# Supplementary Note: Nanobody Variants Against a T9SS Type A Sorting Domain-Containing Protein

The target was a T9SS type A sorting domain-containing protein from a Bacteroidota bacterium.

Target sequence: MNKTSDFSIYPNPNSGTFTFQTQNSSDYQLKIFDLLGKEIPFTLTQINQNTKTIQIPAGKGIYFVKIKSGNDVFVQRVLVY

Starting nanobody sequence, the first baseline: QVQLQESGGGLVQAGGSLRLSCAASGSTFSIYMTGWYRQAPGKEREFVAAIFSDGSTYYADSVKGRFTISRDNAKNTVYLQMNSLKPEDTAVYYCAVIFEDDLNTYYWGQGTQVTVSS

Here is the predicted structure of the unmutated complex.
């Protein structure tokens, strides 16, 4: 079971571009949703083994970054200004 | 068999106040988020305010400073205090809940009408 400390998302708040970082090399499935539950498209750029840059379309608001690892789902709120 | 009961809607003059309530029942799981949304005739549903399990709150820009979301855990009820109401606040107001055990599912109330006359 993955806990919040297995990954980090920063900066938060941000301008729509932020970093997703893990402590291990395990595969994760990422999806992003807005407050209405609508899935939001994004780009994902590998920086190194444990670090990716995420870019979502411009849009002020709260988004949910949902991280699935095996059977576990974790949600991180992200504030975009 | 989760049930959400909204109340507190009605007709009010511009500049007036209303307090909406959302009471949740039928689930033993912890609530991750309770949110208020609204939909005016001919328009899409829009976000109004949310309170999360950690107590943090978020508001749409159009209501900041006028609306306050709060929670009474003893009553399992979330409130939306609406002050300085304007005709453009007229809508059906819905509460929605996301539970900790299924973060992909929104549970919606039936809605309560708020009408602000000029």

The structures and binding effects described here were all computed, not measured. Residues are numbered sequentially along each chain.

## 1. Phenylalanine 52 to methionine, tyrosine 58 to leucine, tyrosine 106 to phenylalanine

In the baseline, two CDR2 residues faced target strands: Phe52 lay against target Phe64 and Arg77, and Tyr58 against Ile62. In CDR3, the Tyr106 side chain hydrogen-bonded to the backbone of target Leu35 and packed on Leu35, Leu36 and Gly37. The triple variant was a poorer predicted binder, so the baseline stood. Met52 kept only Arg77, Leu58 kept Ile62, and Phe106 touched Leu36, Gly37 and Phe64 in a shifted pose. Phenylalanine has no hydroxyl, which probably explains the lost hydrogen bond, though the three effects cannot be separated.

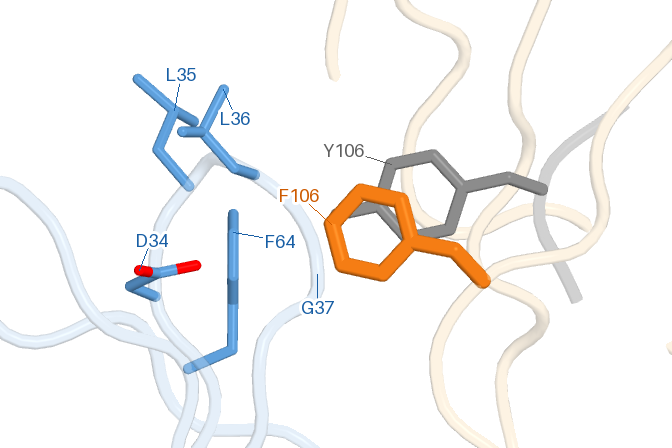
Tyrosine 106 to phenylalanine, with the old side chain in gray, the new one in orange, and target Asp34, Leu35, Leu36, Gly37 and Phe64 in blue. Each close-up shows one of several predicted models, with close polar atoms joined by dashes; the description keeps to bonds found in a majority of the models.

## 2. Tyrosine 32 to methionine, tyrosine 58 to methionine

Tyr32, in CDR1, packed on target Phe64, while Tyr58 covered Ile62. The calculation strongly disfavored this variant, and the baseline was kept. No dependable placement emerged, so the new contacts could not be read. Both mutations exchanged an aromatic ring for a flexible chain, a possible but unproven cause.

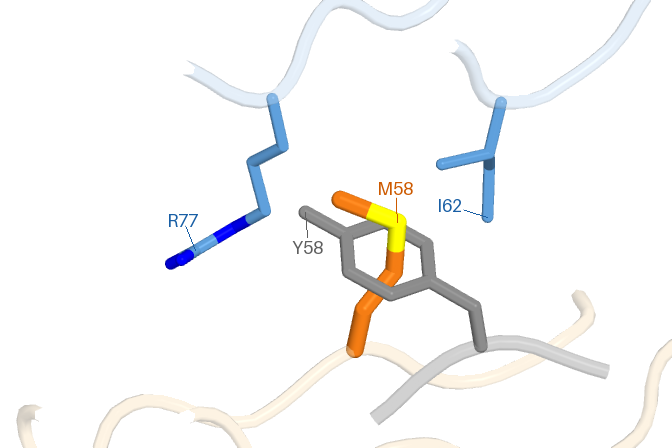
Tyrosine 58 to methionine, shown with target Ile62 and Arg77.

## 3. Tyrosine 32 to threonine, serine 56 to lysine, tyrosine 106 to lysine

Tyr32 contacted target Phe64, Ser56 in CDR2 hydrogen-bonded to Arg77, and Tyr106 held the Leu35 to Gly37 loop. The variant underperformed the baseline in silico by a wide margin and was dropped. Its modelled position was too uncertain to interpret. Lysine 56 would have brought a positive charge toward the positive Arg77, a likely source of repulsion, but the other two mutations may have mattered as much.

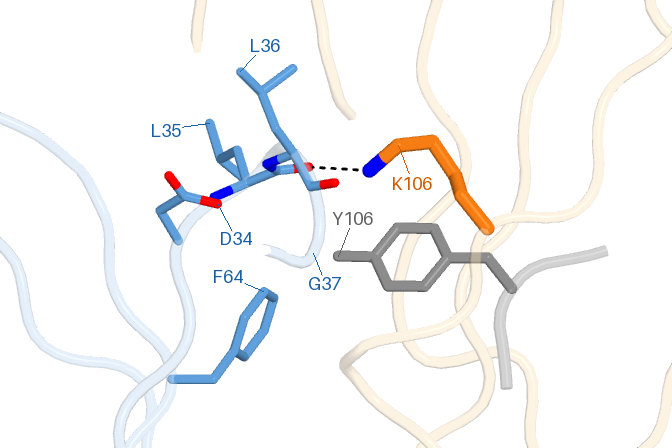
Tyrosine 106 to lysine, shown with target Asp34, Leu35, Leu36, Gly37 and Phe64.

## 4. Phenylalanine 52 to tyrosine, tyrosine 106 to leucine

Phe52 packed on target Phe64 and Arg77, and Tyr106 combined its hydrogen bond to the Leu35 backbone with packing on the same loop. Predicted affinity decreased greatly, leaving the baseline in place. The model gave no trustworthy arrangement for either new residue. Leucine has neither a ring nor a hydroxyl, so the anchor at 106 was probably weakened; the part played by Tyr52 is unknown.

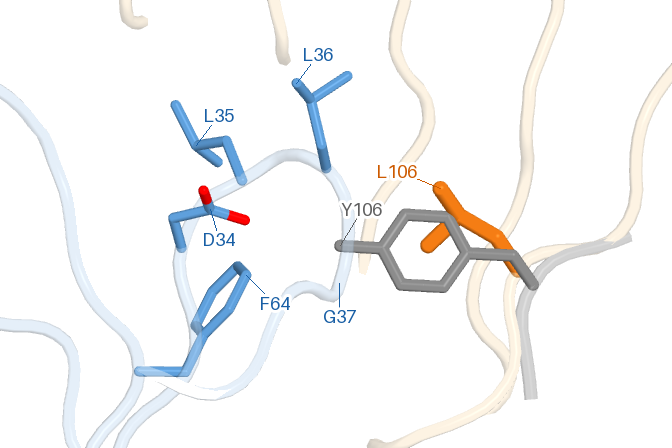
Tyrosine 106 to leucine, with the variant laid onto the earlier design's pose beside target Asp34, Leu35, Leu36, Gly37 and Phe64.

## 5. Phenylalanine 52 to leucine, tyrosine 106 to phenylalanine

The same two positions changed again, starting from the same contacts: Phe52 with target Phe64 and Arg77, Tyr106 with Leu35, Leu36 and Gly37. This variant, too, was a far poorer predicted binder, and the baseline stayed. Its placement could not be relied on. Phe106 retained a ring but could not supply the hydroxyl's hydrogen bond, which may have contributed alongside the smaller, non-aromatic Leu52.

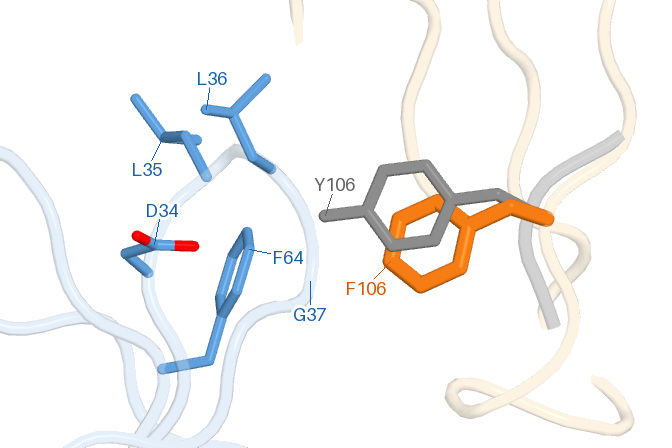
Tyrosine 106 to phenylalanine, with the variant laid onto the earlier design's pose beside target Asp34, Leu35, Leu36, Gly37 and Phe64.

## 6. Aspartate 54 to tryptophan, serine 56 to tryptophan

Both CDR2 residues served target Arg77, Asp54 through a salt bridge and Ser56 through a hydrogen bond. Replacing them was heavily disfavored by the calculation, so neither mutation was carried forward. No clear binding position was found. Tryptophan is uncharged and cannot replace aspartate's salt bridge, a plausible reason for the drop, although the bulk added at both sites may also have hurt.

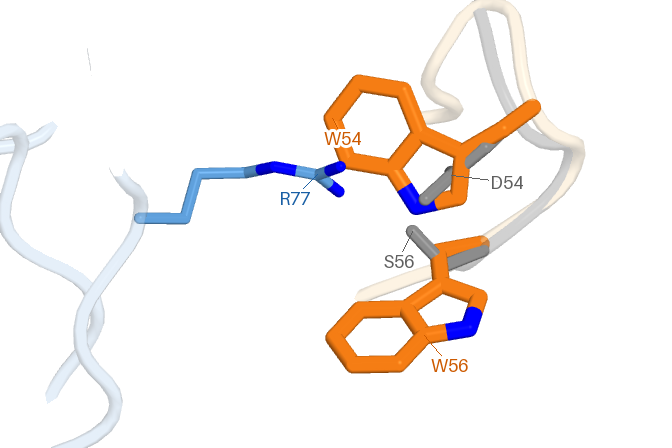
Serine 56 to tryptophan and aspartate 54 to tryptophan, with the variant laid onto the earlier design's pose beside target Arg77.

## 7. Leucine 103 to phenylalanine, tyrosine 106 to isoleucine

Leu103, in CDR3, made a backbone hydrogen bond to target Lys66 and packed on Val75; Tyr106 gripped the Leu35 loop. In silico, the variant fell far behind the baseline, which remained unchanged. Without a settled pose, neither new side chain could be assigned contacts. Isoleucine cannot reproduce tyrosine's hydroxyl or ring, so the change at 106 is a reasonable suspect, but Phe103 was not tested alone.

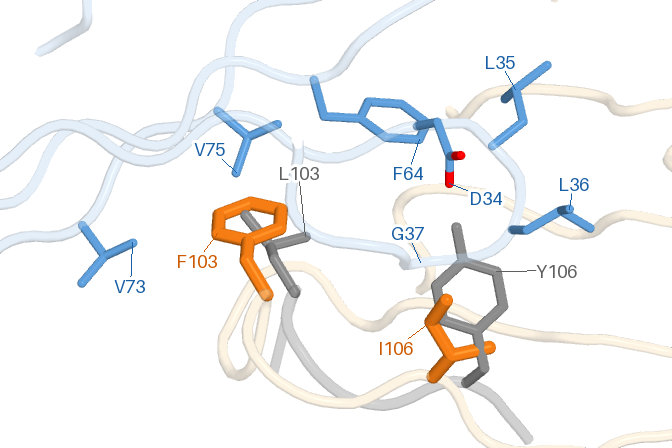
Tyrosine 106 to isoleucine and leucine 103 to phenylalanine, shown with target Asp34, Leu35, Leu36, Gly37, Phe64, Val73 and Val75.

## 8. Tyrosine 32 to arginine, aspartate 54 to asparagine, asparagine 104 to tyrosine

Tyr32 packed on target Phe64, Asp54 formed its salt bridge with Arg77, and Asn104 in CDR3 hydrogen-bonded to Lys66. Predicted affinity dropped sharply, and the baseline held. The calculation could not place the variant convincingly. Asparagine is close to aspartate in size but neutral, so loss of the charge pairing with Arg77 is one likely factor among three mutations.

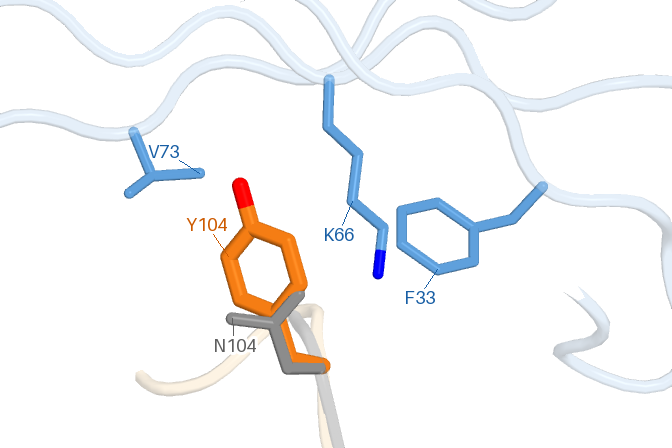
Asparagine 104 to tyrosine, with the variant laid onto the earlier design's pose beside target Phe33, Lys66 and Val73.

## 9. Tyrosine 32 to valine, phenylalanine 52 to valine, serine 56 to methionine

Tyr32 and Phe52 both packed on target Phe64, Phe52 also reached Arg77, and Ser56 hydrogen-bonded to Arg77. The variant was a much worse predicted binder, and none of its mutations was kept. Its contacts remained unresolved. Two aromatic rings had given way to small valines, which probably left Phe64 less well covered, though Met56 could have added to the loss.

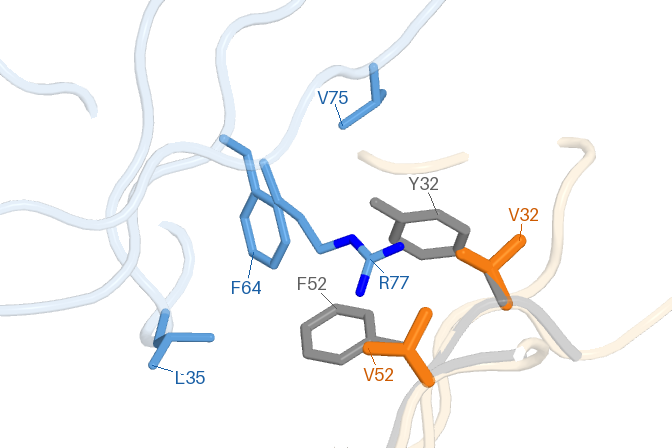
Phenylalanine 52 to valine and tyrosine 32 to valine, with the variant laid onto the earlier design's pose beside target Leu35, Phe64, Val75 and Arg77.

## 10. Serine 53 to tryptophan, leucine 103 to phenylalanine

Ser53, in CDR2, had no steady target contact. Leu103 packed on target Val75 and made a backbone hydrogen bond to Lys66. This variant outperformed the baseline in silico and replaced it, carrying both Trp53 and Phe103 forward. In a shifted pose, Phe103 packed on Gln29, Leu30, Lys31, Lys66, Ile67, Lys68 and Val73, with its backbone bonded to Lys31. Tyr32 gained packing on Val75 and a side-chain hydrogen bond to the Arg77 backbone, and Met33 reached Phe64. The larger aromatic side chain at 103 probably helped; Trp53 still made no steady contact, but its effect was not isolated.

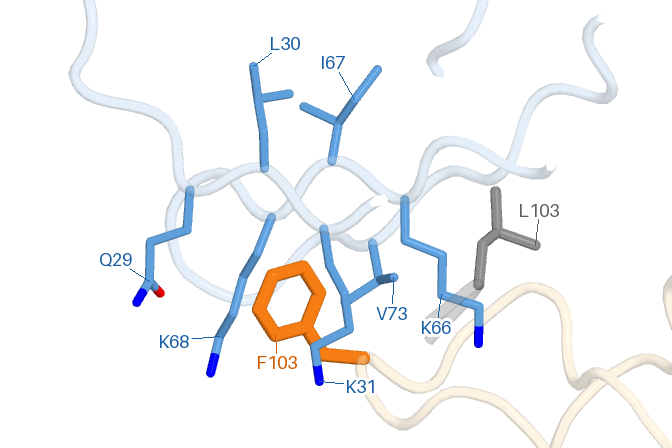
Leucine 103 to phenylalanine, with the old binder laid onto the new pose beside target Gln29, Leu30, Lys31, Lys66, Ile67, Lys68 and Val73.

## 11. Serine 56 to asparagine, phenylalanine 103 to methionine

In the new baseline, Ser56 still hydrogen-bonded to target Arg77, and Phe103 occupied its broad strand surface. The variant was strongly disfavored by the calculation, so Ser56 and Phe103 were retained. Asn56 met Arg77 only marginally. Met103 kept Lys31, Lys66, Lys68 and Val73 but lost Gln29, Leu30, Ile67 and the backbone bond to Lys31. Losing the aromatic ring may explain the reduced coverage, but the share of each mutation is unknown.

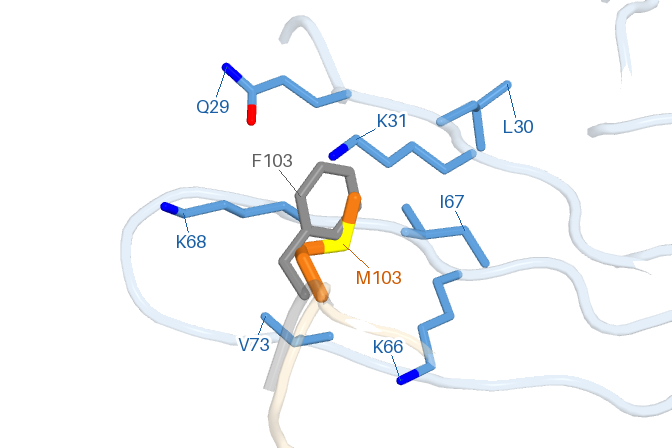
Phenylalanine 103 to methionine, shown with target Gln29, Leu30, Lys31, Lys66, Ile67, Lys68 and Val73.

## 12. Serine 56 to glycine, asparagine 104 to glycine, tyrosine 106 to histidine

Ser56 bonded to target Arg77, and Asn104 now used its backbone to bond to Lys66. Tyr106 packed on Phe33, Leu35, Leu36 and Gly37 while bonding to the Leu35 backbone. Predicted affinity decreased markedly, and the baseline remained. The pose moved: Gly56 had only a faint contact with Arg77, Gly104 lost its Lys66 bond, and His106 kept the Leu35 bond but packed only on Leu36. Glycine has no side chain with which to replace serine's hydrogen bond, a probable part of the loss.

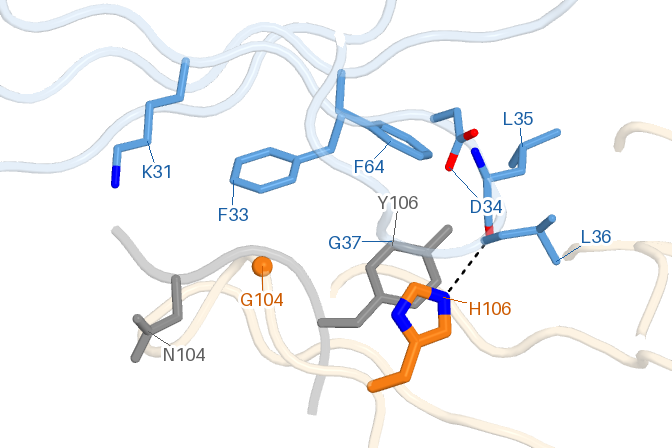
Tyrosine 106 to histidine and asparagine 104 to glycine, shown with target Lys31, Phe33, Asp34, Leu35, Leu36, Gly37 and Phe64.

## 13. Phenylalanine 29 to serine, phenylalanine 103 to leucine, tyrosine 106 to histidine

Phe29, in CDR1, had no steady target contact, whereas Phe103 and Tyr106 had the extensive contacts already described. The variant proved a far poorer predicted binder and was set aside. Leu103 packed only on target Val75, and His106 again kept the Leu35 bond and Leu36. The shifted pose gained a salt bridge between binder Asp61 and target Lys60, but Tyr32 lost Val75 and its bond to Arg77. The smaller side chain at 103 probably gave up useful coverage, with His106 a second possible cause.

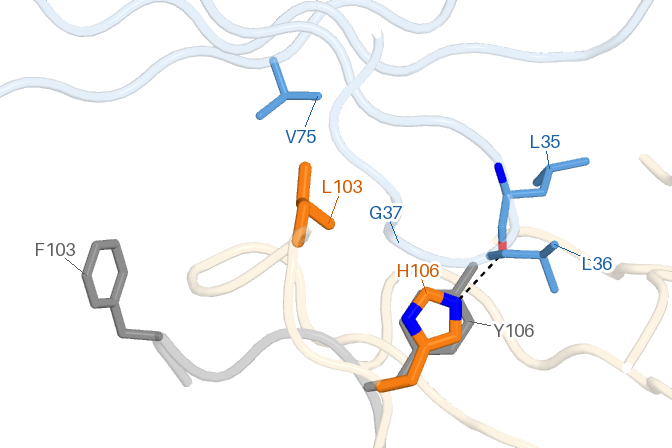
Phenylalanine 103 to leucine and tyrosine 106 to histidine, with the old binder laid onto the new pose beside target Leu35, Leu36, Gly37 and Val75.

## 14. Methionine 33 to phenylalanine, asparagine 104 to glycine, tyrosine 106 to histidine

Met33, in CDR1, packed on target Phe64; Asn104 held Lys66 through its backbone; Tyr106 covered the Phe33 and Leu35 to Gly37 region. In silico, the variant badly underperformed the baseline, which was kept. Binder Phe33 still met target Phe64, and Gly104 preserved the backbone bond. His106, however, retained only Gly37, losing its bond to Leu35. The weakened contacts at 106 are the likeliest explanation.

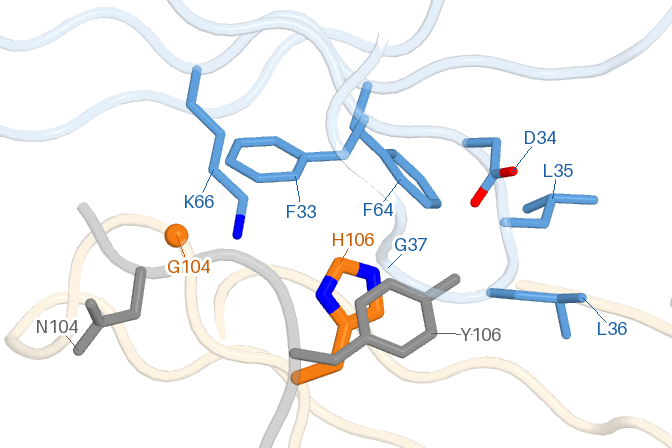
Tyrosine 106 to histidine and asparagine 104 to glycine, shown with target Phe33, Asp34, Leu35, Leu36, Gly37, Phe64 and Lys66.

## 15. Threonine 105 to histidine, tyrosine 106 to histidine

Thr105, in CDR3, packed on target Lys31 and Phe33, beside the contacts of Tyr106. The paired histidines were heavily disfavored by the calculation, and the baseline did not change. His105 made no steady contact, while His106 kept its bond to Leu35 and packing on Leu36. The pose shifted, and Tyr32 lost its bond to the Arg77 backbone. Histidine's smaller ring may cover the loop less well than tyrosine's, but the change at 105 clouds the comparison.

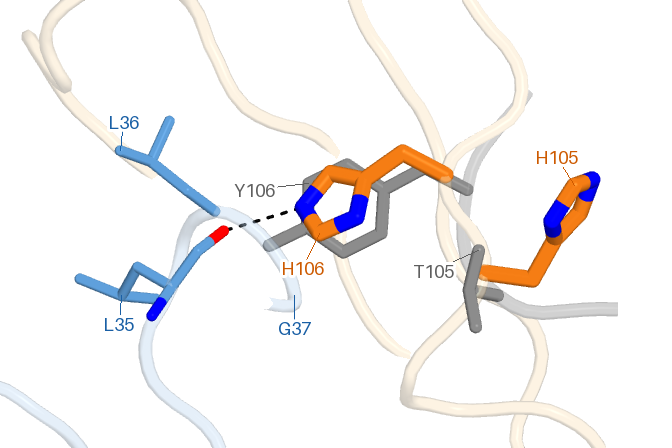
Tyrosine 106 to histidine and threonine 105 to histidine, with the old binder laid onto the new pose beside target Leu35, Leu36 and Gly37.

## 16. Aspartate 101 to glutamate, asparagine 104 to glycine

Asp101, in CDR3, came only marginally near target Val73, and Asn104 made its backbone bond to Lys66. The variant was a poorer predicted binder, so both original residues stayed. Neither Glu101 nor Gly104 made a steady contact. In the shifted pose, Phe52 reached Ile62 and Asp61 paired with Lys60, but Tyr32 lost Val75 and its bond to Arg77, and Met33 lost Phe64. Those losses may have outweighed the gains; the contacts do not show which mutation caused the shift.

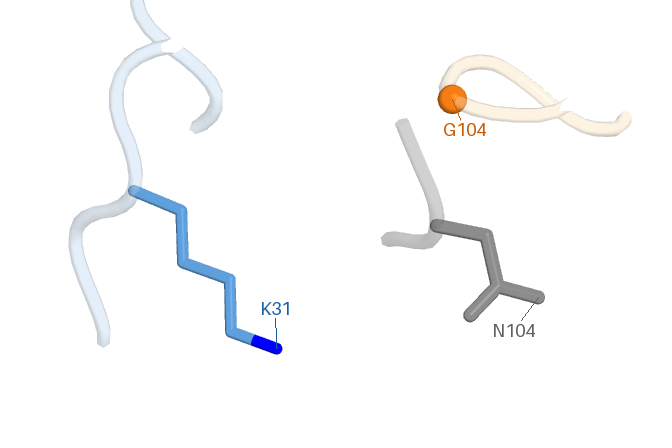
Asparagine 104 to glycine, shown with target Lys31.

## 17. Methionine 33 to phenylalanine, isoleucine 98 to valine, asparagine 104 to glycine

Met33 packed on target Phe64, Ile98 in CDR3 on Phe33 and Phe64, and Asn104 bonded to Lys66 through its backbone. Predicted affinity increased, and all three mutations entered the new baseline. Binder Phe33 kept Phe64 and added Leu35, Val98 kept both of its contacts, and Gly104 kept the backbone bond. Tyr32 also gained Gln76, and Phe52 gained Ile62. The added aromatic ring at 33 probably helped, though no variant isolated it.

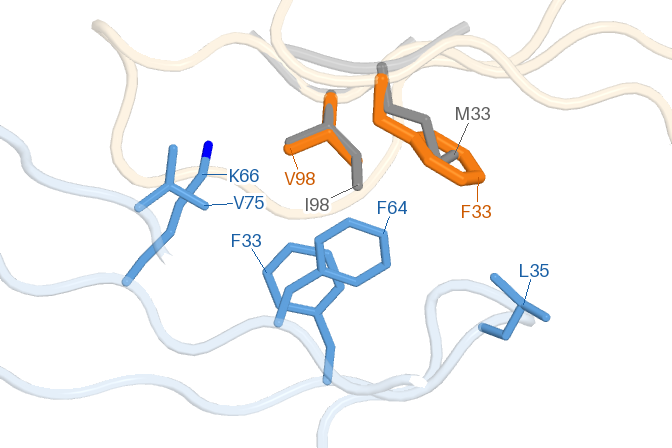
Isoleucine 98 to valine and methionine 33 to phenylalanine, shown with target Phe33, Leu35, Phe64, Lys66 and Val75.

## Final design

The last baseline was the best predicted binder overall, far ahead of the starting design in silico. It carried Phe33, Trp53, Val98, Phe103 and Gly104.

Final nanobody sequence: QVQLQESGGGLVQAGGSLRLSCAASGSTFSIYFTGWYRQAPGKEREFVAAIFWDGSTYYADSVKGRFTISRDNAKNTVYLQMNSLKPEDTAVYYCAVVFEDDFGTYYWGQGTQVTVSS

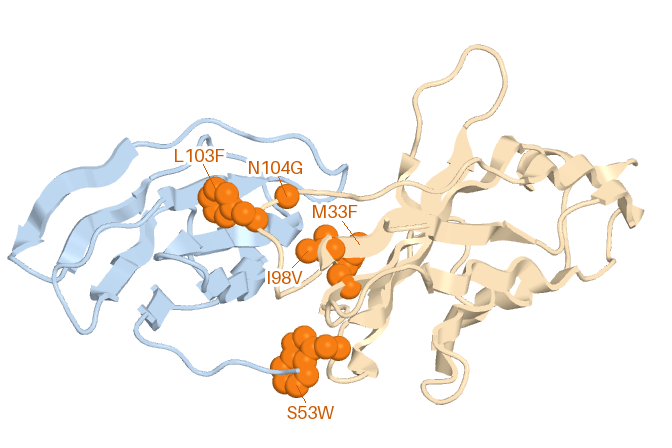
The whole final complex, with the target in pale blue, the binder in pale orange, and the side chains that differ from the start as orange spheres.

## What this target wants from a binder

The predictions favored a large aromatic residue at 103, spread over the strand surface from Gln29 to Lys31 and Lys66 to Lys68. Phenylalanine was present in both improved baselines, and variants with methionine or leucine there fared far worse. It was not sufficient alone: paired with isoleucine at 106, it also failed in the calculation.

At 106, they favored tyrosine, which combined a ring with a hydrogen bond to the Leu35 backbone. Every variant with phenylalanine, leucine, isoleucine, lysine or histidine there scored worse, though always alongside other mutations.

Arg77 called for aspartate at 54 and a small hydrogen-bonding serine at 56. Loss of the negative charge, added bulk, or lysine at 56 is best avoided. Around Phe64, the predictions favored aromatic residues at 32 and 52, specifically tyrosine and phenylalanine; substitutes at either position appeared only in losing variants. Tyrosine 58, over Ile62, also looked worth keeping.

Phenylalanine 33 and glycine 104 depended on context. Both appeared in losing and winning variants, and glycine 104 accompanied the improvement when its backbone bond to Lys66 survived. Tryptophan 53 made no steady contact, so its value remained unresolved. Because no mutation was tested alone, each of these preferences is an inference from combinations.